A minibinder for 2-phospho-L-lactate guanylyltransferase

The target is 2-phospho-L-lactate guanylyltransferase from Chloroflexota.

Target sequence: MKIPSEGKSRLVDVLDGPSRKALIISLLERVLEASMNSSSRDVYVIGGGFEVADICRQIGANWLNSDSGNLNFDVSAGIAEITQAGNGTIYLPGDLPFVTSEDIDSVINRSENGDLAVLVASESDGGTNCVLFPYQTKLIPLLGLDSYRKHYEYAVDHGILFESIRPAGLLIDLDTEDDLKKCQRREKGFLGNVGII

Starting binder sequence: MSRPLLFFLGSLALALDLYERGKISAKRFLQRIRGIVIPFAIYAGIPVDDELTVAEQMEDMLRRFAHESEYAREVLRRVFEKAREVENQ

Folding the sequences together gives this model.
């Protein structure tokens, strides 16, 4: 199973460059830790520069130097590589501040035997915070604006069975100033913990 | 009837059939119904309330969509009544 990462674009107006970078790296480390402690076999990170590659090397995760400028293409390439290894794929964005290994395991368990795709909607924005792609599924990544609806409609149109679940740590992604405020309320000392001054 | 609604009803009917044939447990039946309702509710712009029981979620779906066709009414009613039975033991 595979975990790609993403950058932070909606916080440019509230955080300076160094703070946004610190936040991005810290969130990646949180998602990566949850993924490495889950039941998943292998963890892959797509994108980021040499700093992300170095983090992956230190943790024992695989870094994929796929930077086409198109997230869906890069995730599709990652799914294809994992499928060649005989496995299904779990996609996670890199901006889930409260994800746990238990949340990821709940998605894996719901997909029992890999016959069932599993989707987790973002609580806030019509996005998708997790997609389990079964081994050799016809389902494709349709990430970006309104991605949950796009995945749902694609599954309907192609007769692809799936379920949705709502694991608590997968519902919240950190993209906006309001999201940042929610994180601060939920986790004492959040800004310090993620390296923001 | 829209394709998303037809797919939703078909998914519910399959889950009920699997349960009635003894192919899935009562616990898995309730999980599967909830997992089918969530994506349709999000698609339809219906708020998802995790505090509702499966029977309560299905009662809401019955109220909203039973008028769409006889098929919709029967599937929603049967799933609602089975979920209520299972949850009441």
């Amino acid at each position: 199973m595979k975990i790609p990462s993403e950058g932070k674009s909606r916080l440019v107006d509230v955080l300076d460059g160094p703070s946004r970078k610190a936040l991005i790296i810290s969130l990646l480390e949180r998602v990566l830790e949850a993924s490495m402690n889950s039941s998943s076999r292998d963890v892959y990170v797509i994108g980021g520069g040499f700093e992300v590659a170095d983090i992956c090397r230190q943790i024992g995760a695989n870094w994929l130097n796929s930077d086409s400028g198109n997230l869906n293409f890069d995730v599709s390439a990652g799914i294809a590589e994992i499928t060649q290894a005989g496995n299904g794929t779990i996609y996670l964005p890199g901006d889930l501040p409260f994800v746990t290994s238990e949340d990821i395991d709940s998605v894996i368990n719901r997909s029992e035997n890999g016959d069932l795709a599993v989707l987790v909607a973002s609580e806030s924005d019509g996005g998708t915070n997790c997609v389990l792609f079964p081994y050799q599924t016809k389902l494709i990544p349709l990430l970006g604006l309104d991605s949950y609806r796009k995945h749902y409609e694609y599954a309907v149109d192609h007769g692809i069975l799936f379920e949705s679940i709502r694991p608590a740590g997968l519902l919240i992604d950190l993209d906006t100033e309001d999201d940042l405020k929610k994180c601060q309320r939920r986790e004492k000392g959040f800004l310090g913990n993620v390296g923001i001054i | 009837m829209s394709r998303p609604l037809l797919f939703f009803l078909g998914s519910l009917a399959l889950a009920l059939d699997l349960y009635e044939r003894g192919k899935i447990s009562a616990k898995r039946f309730l999980q599967r119904i909830r997992g089918i309702v969530i994506p349709f509710a999000i698609y339809a712009g219906i708020p998802v309330d995790d505090e509702l029981t499966v029977a309560e979620q299905m009662e809401d779906m019955l109220r909203r969509f039973a008028h769409e066709s006889e098929y919709a009414r029967e599937v929603l009613r049967r799933v609602f009544e089975k979920a209520r039975e299972v949850e009441n033991q």

However credible they seem, the structures and binding effects described here are all computed, and none is measured.

The first variant, p.Arg3Ile, replaces an arginine in the binder's first helix that forms a salt bridge with target Asp157. The substitution is predicted to be damaging, so the starting design remains the parent, the best design so far. Isoleucine only grazes target Val156, which may be poor compensation for the lost polar interaction.

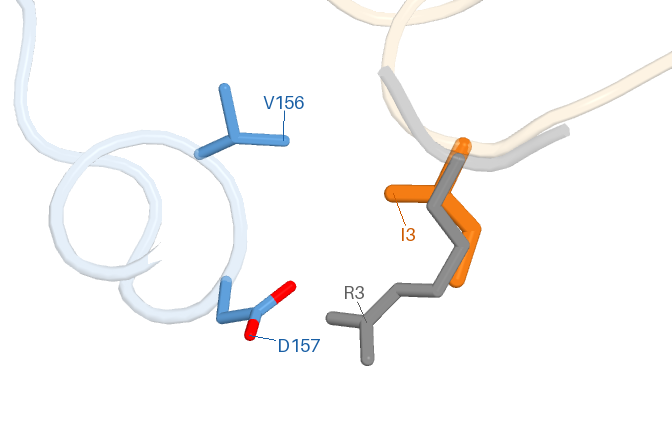
The p.Arg3Ile site, with the old side chain in gray, the new one in orange, and target Val156 and Asp157 in blue. Throughout, dashed lines are the polar contacts of just the one model drawn; some don't hold up in repeat predictions, and the text doesn't count them.

On the same helix, p.Phe7Trp enlarges a ring that rests against target Val156 and Gly159. This is expected to reduce affinity sharply. The variant cannot be placed reliably on the target, so its contacts are unknown, but the indole may fit poorly where a phenyl ring sat.

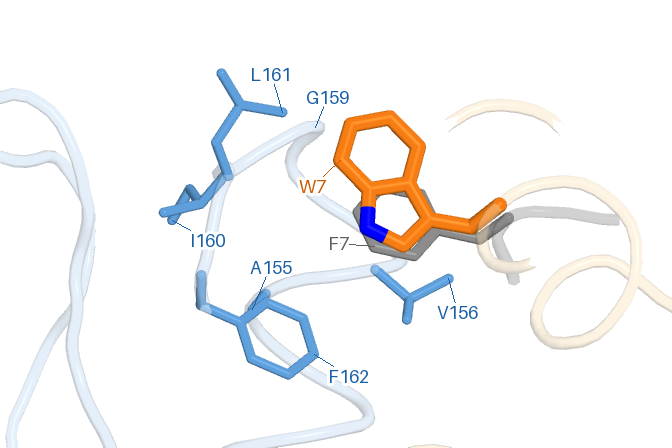
Binder p.Phe7Trp beside target Val156, Gly159 and Phe162.

In the binder's second helix, p.Ile38Tyr changes a residue lying against target Ser164 and Arg166. Reduced affinity is expected. No dependable binding arrangement emerges, and it is only a guess that the long, rigid tyrosine needs more room than the site offers.

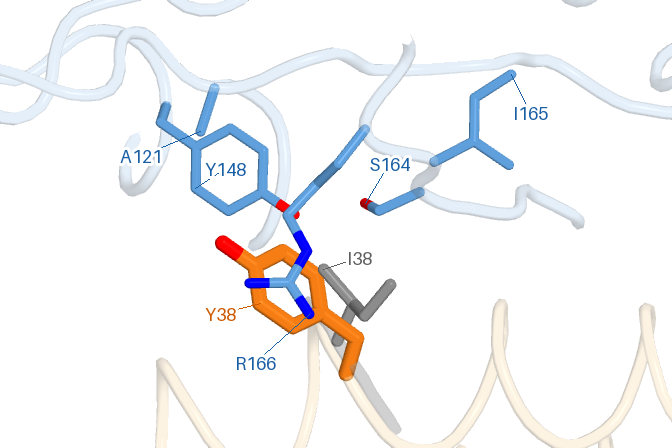
Binder p.Ile38Tyr near target Tyr148, Ser164 and Arg166.

With p.Phe7Leu, an aliphatic side chain replaces the ring that meets target Val156 and Gly159. The change is predicted to be severely damaging, and it leaves the binder's placement uncertain. Since a smaller and a larger hydrophobic residue both fare badly, the shape of phenylalanine probably matters as well as its nonpolar character.

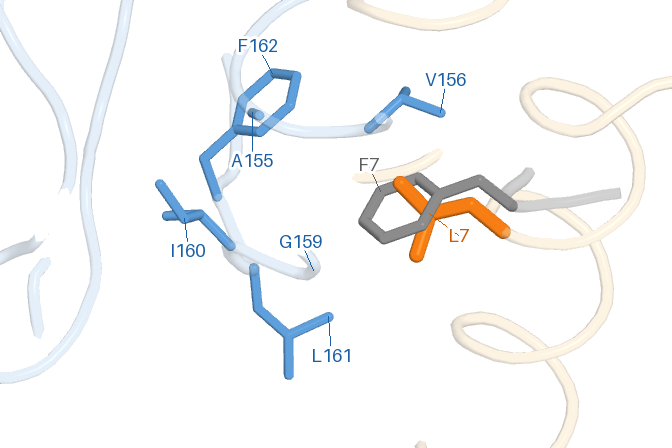
Binder p.Phe7Leu with target Val156, Gly159 and their neighbors.

The loop substitution p.Asp50Trp removes a carboxylate paired with target Arg166. It is expected to reduce affinity. Tryptophan lies against target Ile165 and Arg166, but binder Ile38 loses touch with target Ser164 and Arg166, and binder Val48 also parts from that arginine. The new packing apparently cannot repay the loss of the salt bridge and the neighboring contacts.

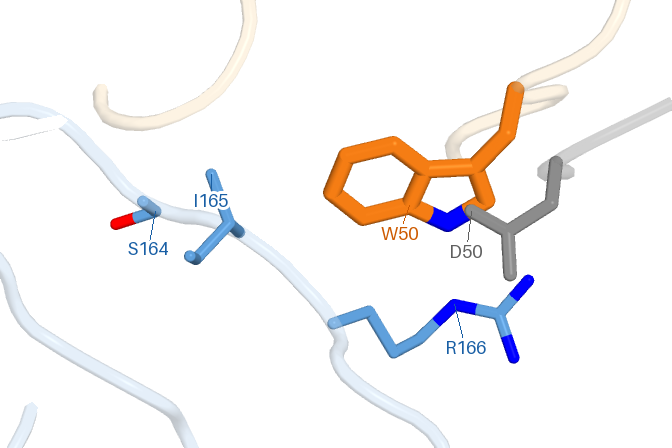
Binder p.Asp50Trp alongside target Ser164, Ile165 and Arg166.

The variant p.Gln31Ser shortens a second-helix residue that only brushes target Arg110 and Glu163. A large reduction in affinity is expected, and modelling yields no trustworthy complex. The glutamine's slight contacts do not explain an effect of this size.

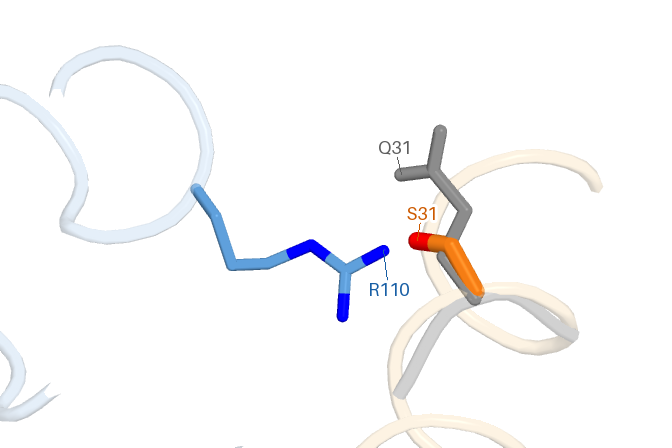
Binder p.Gln31Ser near target Arg110.

In p.Phe40Ser, a small polar residue replaces a second-helix ring in marginal contact with target Tyr152. The substitution is predicted to be advantageous, and this variant becomes the parent. Serine makes equally little contact with Tyr152, but binder Tyr43 gains a hydrogen bond to target Glu153. The benefit may therefore be indirect, arising from a small adjustment in how the helix sits.

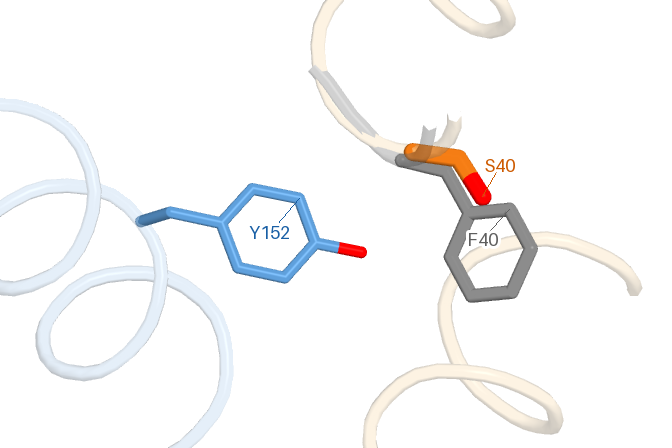
Binder p.Phe40Ser next to target Tyr152.

Also in the second helix, p.Arg32Lys exchanges an arginine that, in this parent, leans on target Glu163. The exchange is expected to enhance affinity and is carried forward with Ser40. Lysine keeps that contact and forms salt bridges with target Glu112 and Glu163, while binder Phe7 gains contact with target Ile160. As the charge is unchanged, the compact ammonium group probably has better geometry for reaching both carboxylates.

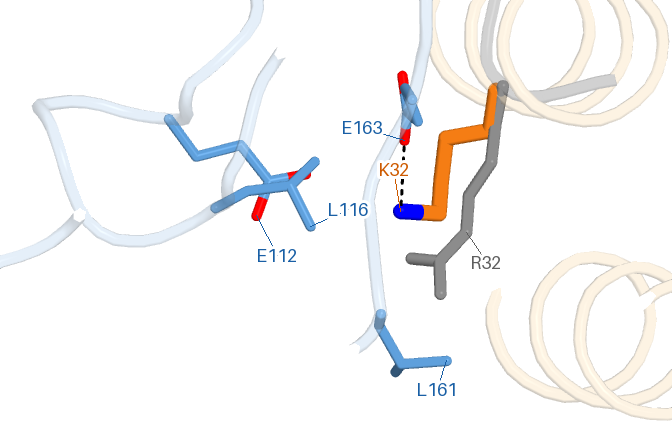
Binder p.Arg32Lys among target Glu112, Leu116, Leu161 and Glu163.

One helical turn along, p.Ile36Thr alters a residue that scarcely reaches target Glu163. It is predicted to be highly damaging, with no reliable bound arrangement. The interface contacts offer little explanation, although a smaller, more polar residue could weaken the packing that supports the helix.

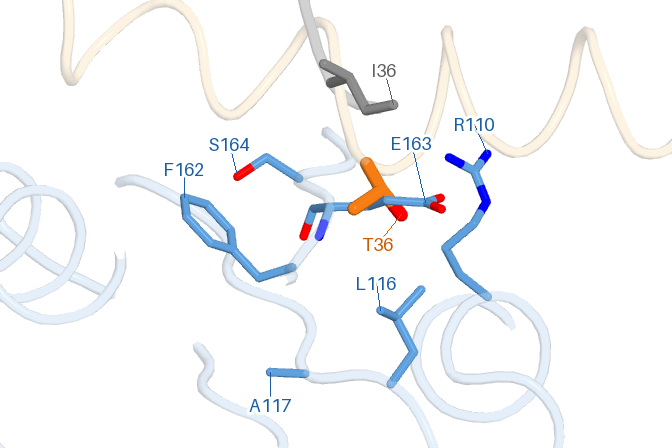
The p.Ile36Thr variant superimposed on the parent's pose, near target Phe162, Glu163 and Ser164.

The substitution p.Gly35Tyr adds a side chain where the binder's backbone hydrogen-bonds to the backbone of target Ser164. Affinity is expected to be greatly reduced, and the variant's position on the target is unresolved. Glycine likely permits a close approach of the main chains that a bulky ring would obstruct.

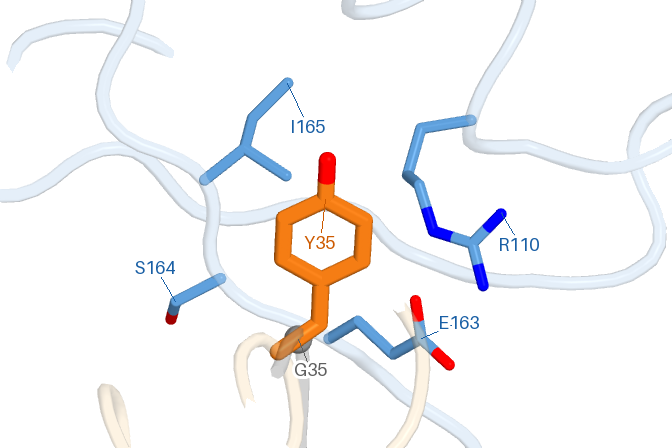
Binder p.Gly35Tyr with target Glu163, Ser164 and Ile165.

In the current parent, binder Gln31 lies against target Arg110 and shares a backbone-mediated hydrogen bond with it, and p.Gln31Met makes this side chain nonpolar. The variant is expected to have reduced affinity. Methionine preserves these interactions, but binder Arg28 loses its salt bridge to target Glu163, suggesting that the cost falls on a neighbor.

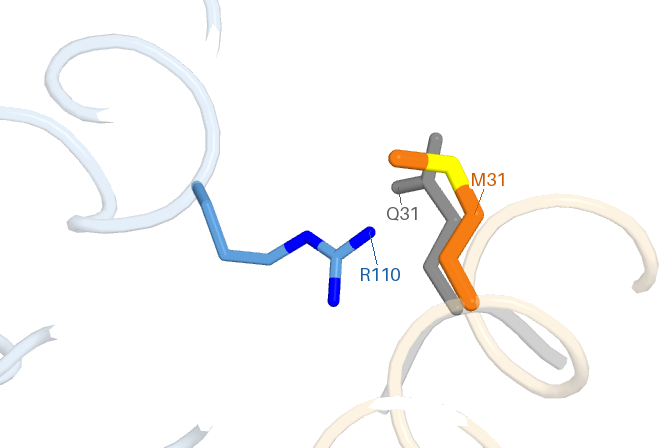
Binder p.Gln31Met beside target Arg110.

With p.Arg3Asn, a neutral amide replaces the arginine paired with target Asp157. This is predicted to be tolerated, with essentially no change, and the parent keeps Arg3. Asparagine settles against target Val156. The salt bridge thus seems dispensable here. A polar residue may suit the site better than isoleucine, though those substitutions are made in different parents.

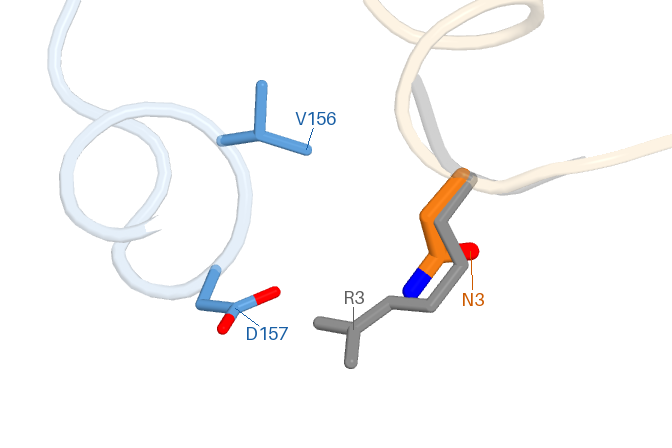
Binder p.Arg3Asn near target Val156 and Asp157.

The variant p.Gln31Arg puts a positive charge in place of the glutamine that contacts target Arg110. The prediction is that this is severely damaging. The backbone hydrogen bond survives, but the new charge sits close to that of Arg110. Binder Arg28 is no longer near Arg110 or paired with target Glu163, and binder Phe7 loses target Ile160. Repulsion plausibly adds to the cost of replacing glutamine, which serine and methionine also incur.

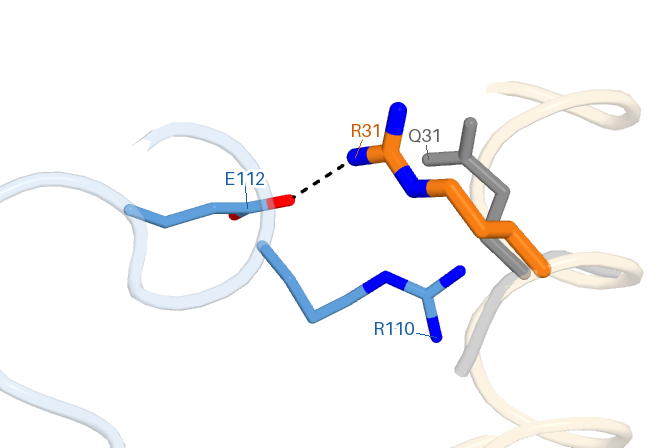
Binder p.Gln31Arg with target Arg110.

The substitutions p.Pro39Gly and p.Ser40Phe are made together in the second helix. Binder Pro39 nestles among target Tyr148, Tyr152, Phe162 and Ser164, while binder Ser40 just skims Tyr152. The pair is expected to enhance affinity, and the variant becomes the parent. The Gly39 backbone hydrogen-bonds to target Tyr148, the restored Phe40 now rests on target Tyr152, and binder Ile42 gains contact with target Ala121. Removing proline may let the helix seat the ring more closely, which would explain why serine is preferred beside Pro39. Neither substitution is tested alone in this parent, so the credit belongs to the pair.

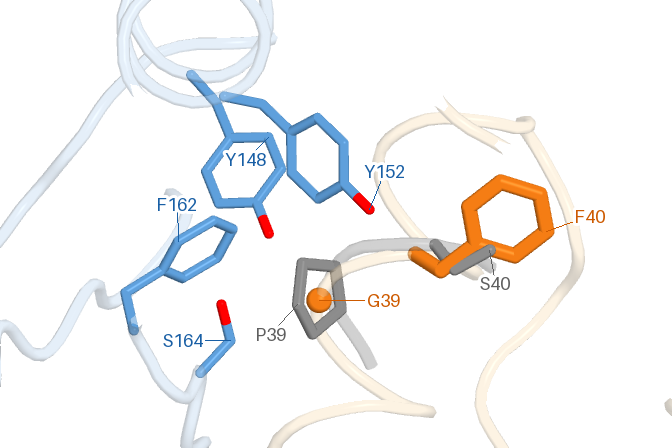
Binder p.Pro39Gly and p.Ser40Phe among target Tyr148, Tyr152, Phe162 and Ser164.

In p.Phe7Arg, a flexible, charged side chain replaces the ring that now covers target Val156, Gly159, Leu161 and Phe162. This is expected to reduce affinity greatly, and the parent is retained. Arginine touches Val156 and hydrogen-bonds to its backbone, but gives up the other contacts. A polar bond seems a poor trade for the fit of phenylalanine on this largely nonpolar patch.

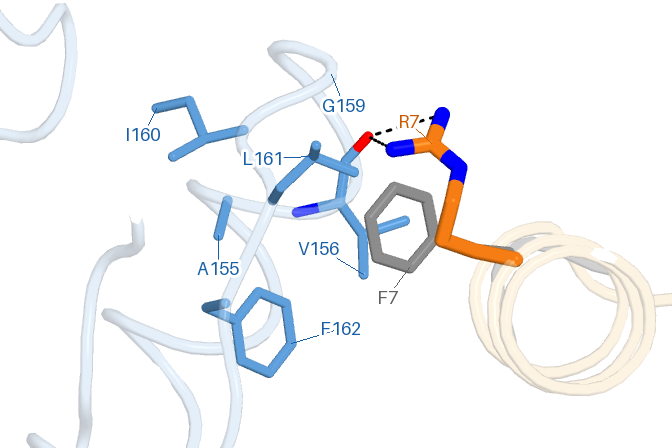
Binder p.Phe7Arg beside target Val156, Gly159, Leu161 and Phe162.

The best design overall carries p.Arg32Lys and p.Pro39Gly, with position 40 back at its original phenylalanine. Its interface is modelled with confidence, and its predicted affinity is greatly enhanced over that of the starting design.

Final binder sequence: MSRPLLFFLGSLALALDLYERGKISAKRFLQKIRGIVIGFAIYAGIPVDDELTVAEQMEDMLRRFAHESEYAREVLRRVFEKAREVENQ

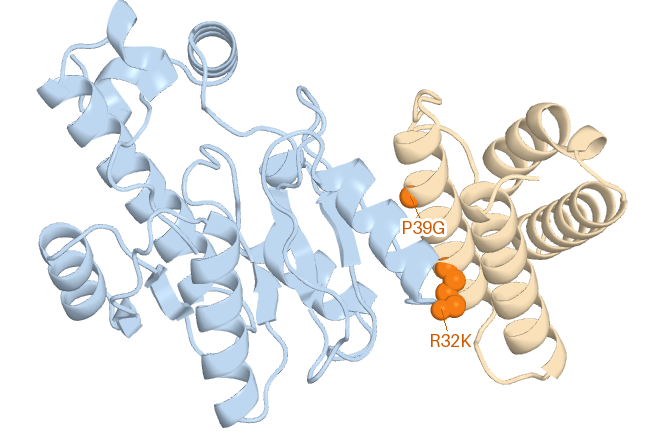
The whole final complex, with the target in pale blue, the binder in pale orange and the side chains that differ from the start as orange spheres.

Against this target, the predictions favor phenylalanine at binder position 7, covering the patch around target Val156 and Phe162, and a second helix whose backbone can approach closely. Glycines at binder positions 35 and 39 accommodate hydrogen bonds to target Ser164 and Tyr148, with Gly39 supported only in combination with Phe40. Around them, binder Ile38, Phe40, Ile42 and Tyr43 supply aliphatic and aromatic packing. Complementary charges complete the interface: binder Lys32 and Arg28 face target Glu112 and Glu163, and binder Asp50 faces target Arg166.

The predictions also favor keeping binder Gln31 and Ile36, despite their modest contacts, while position 3 accepts arginine or asparagine. They disfavor isoleucine at position 3, tryptophan, leucine or arginine at position 7, bulky aromatic residues at positions 35, 38 and 50, and a positive charge at position 31 beside target Arg110.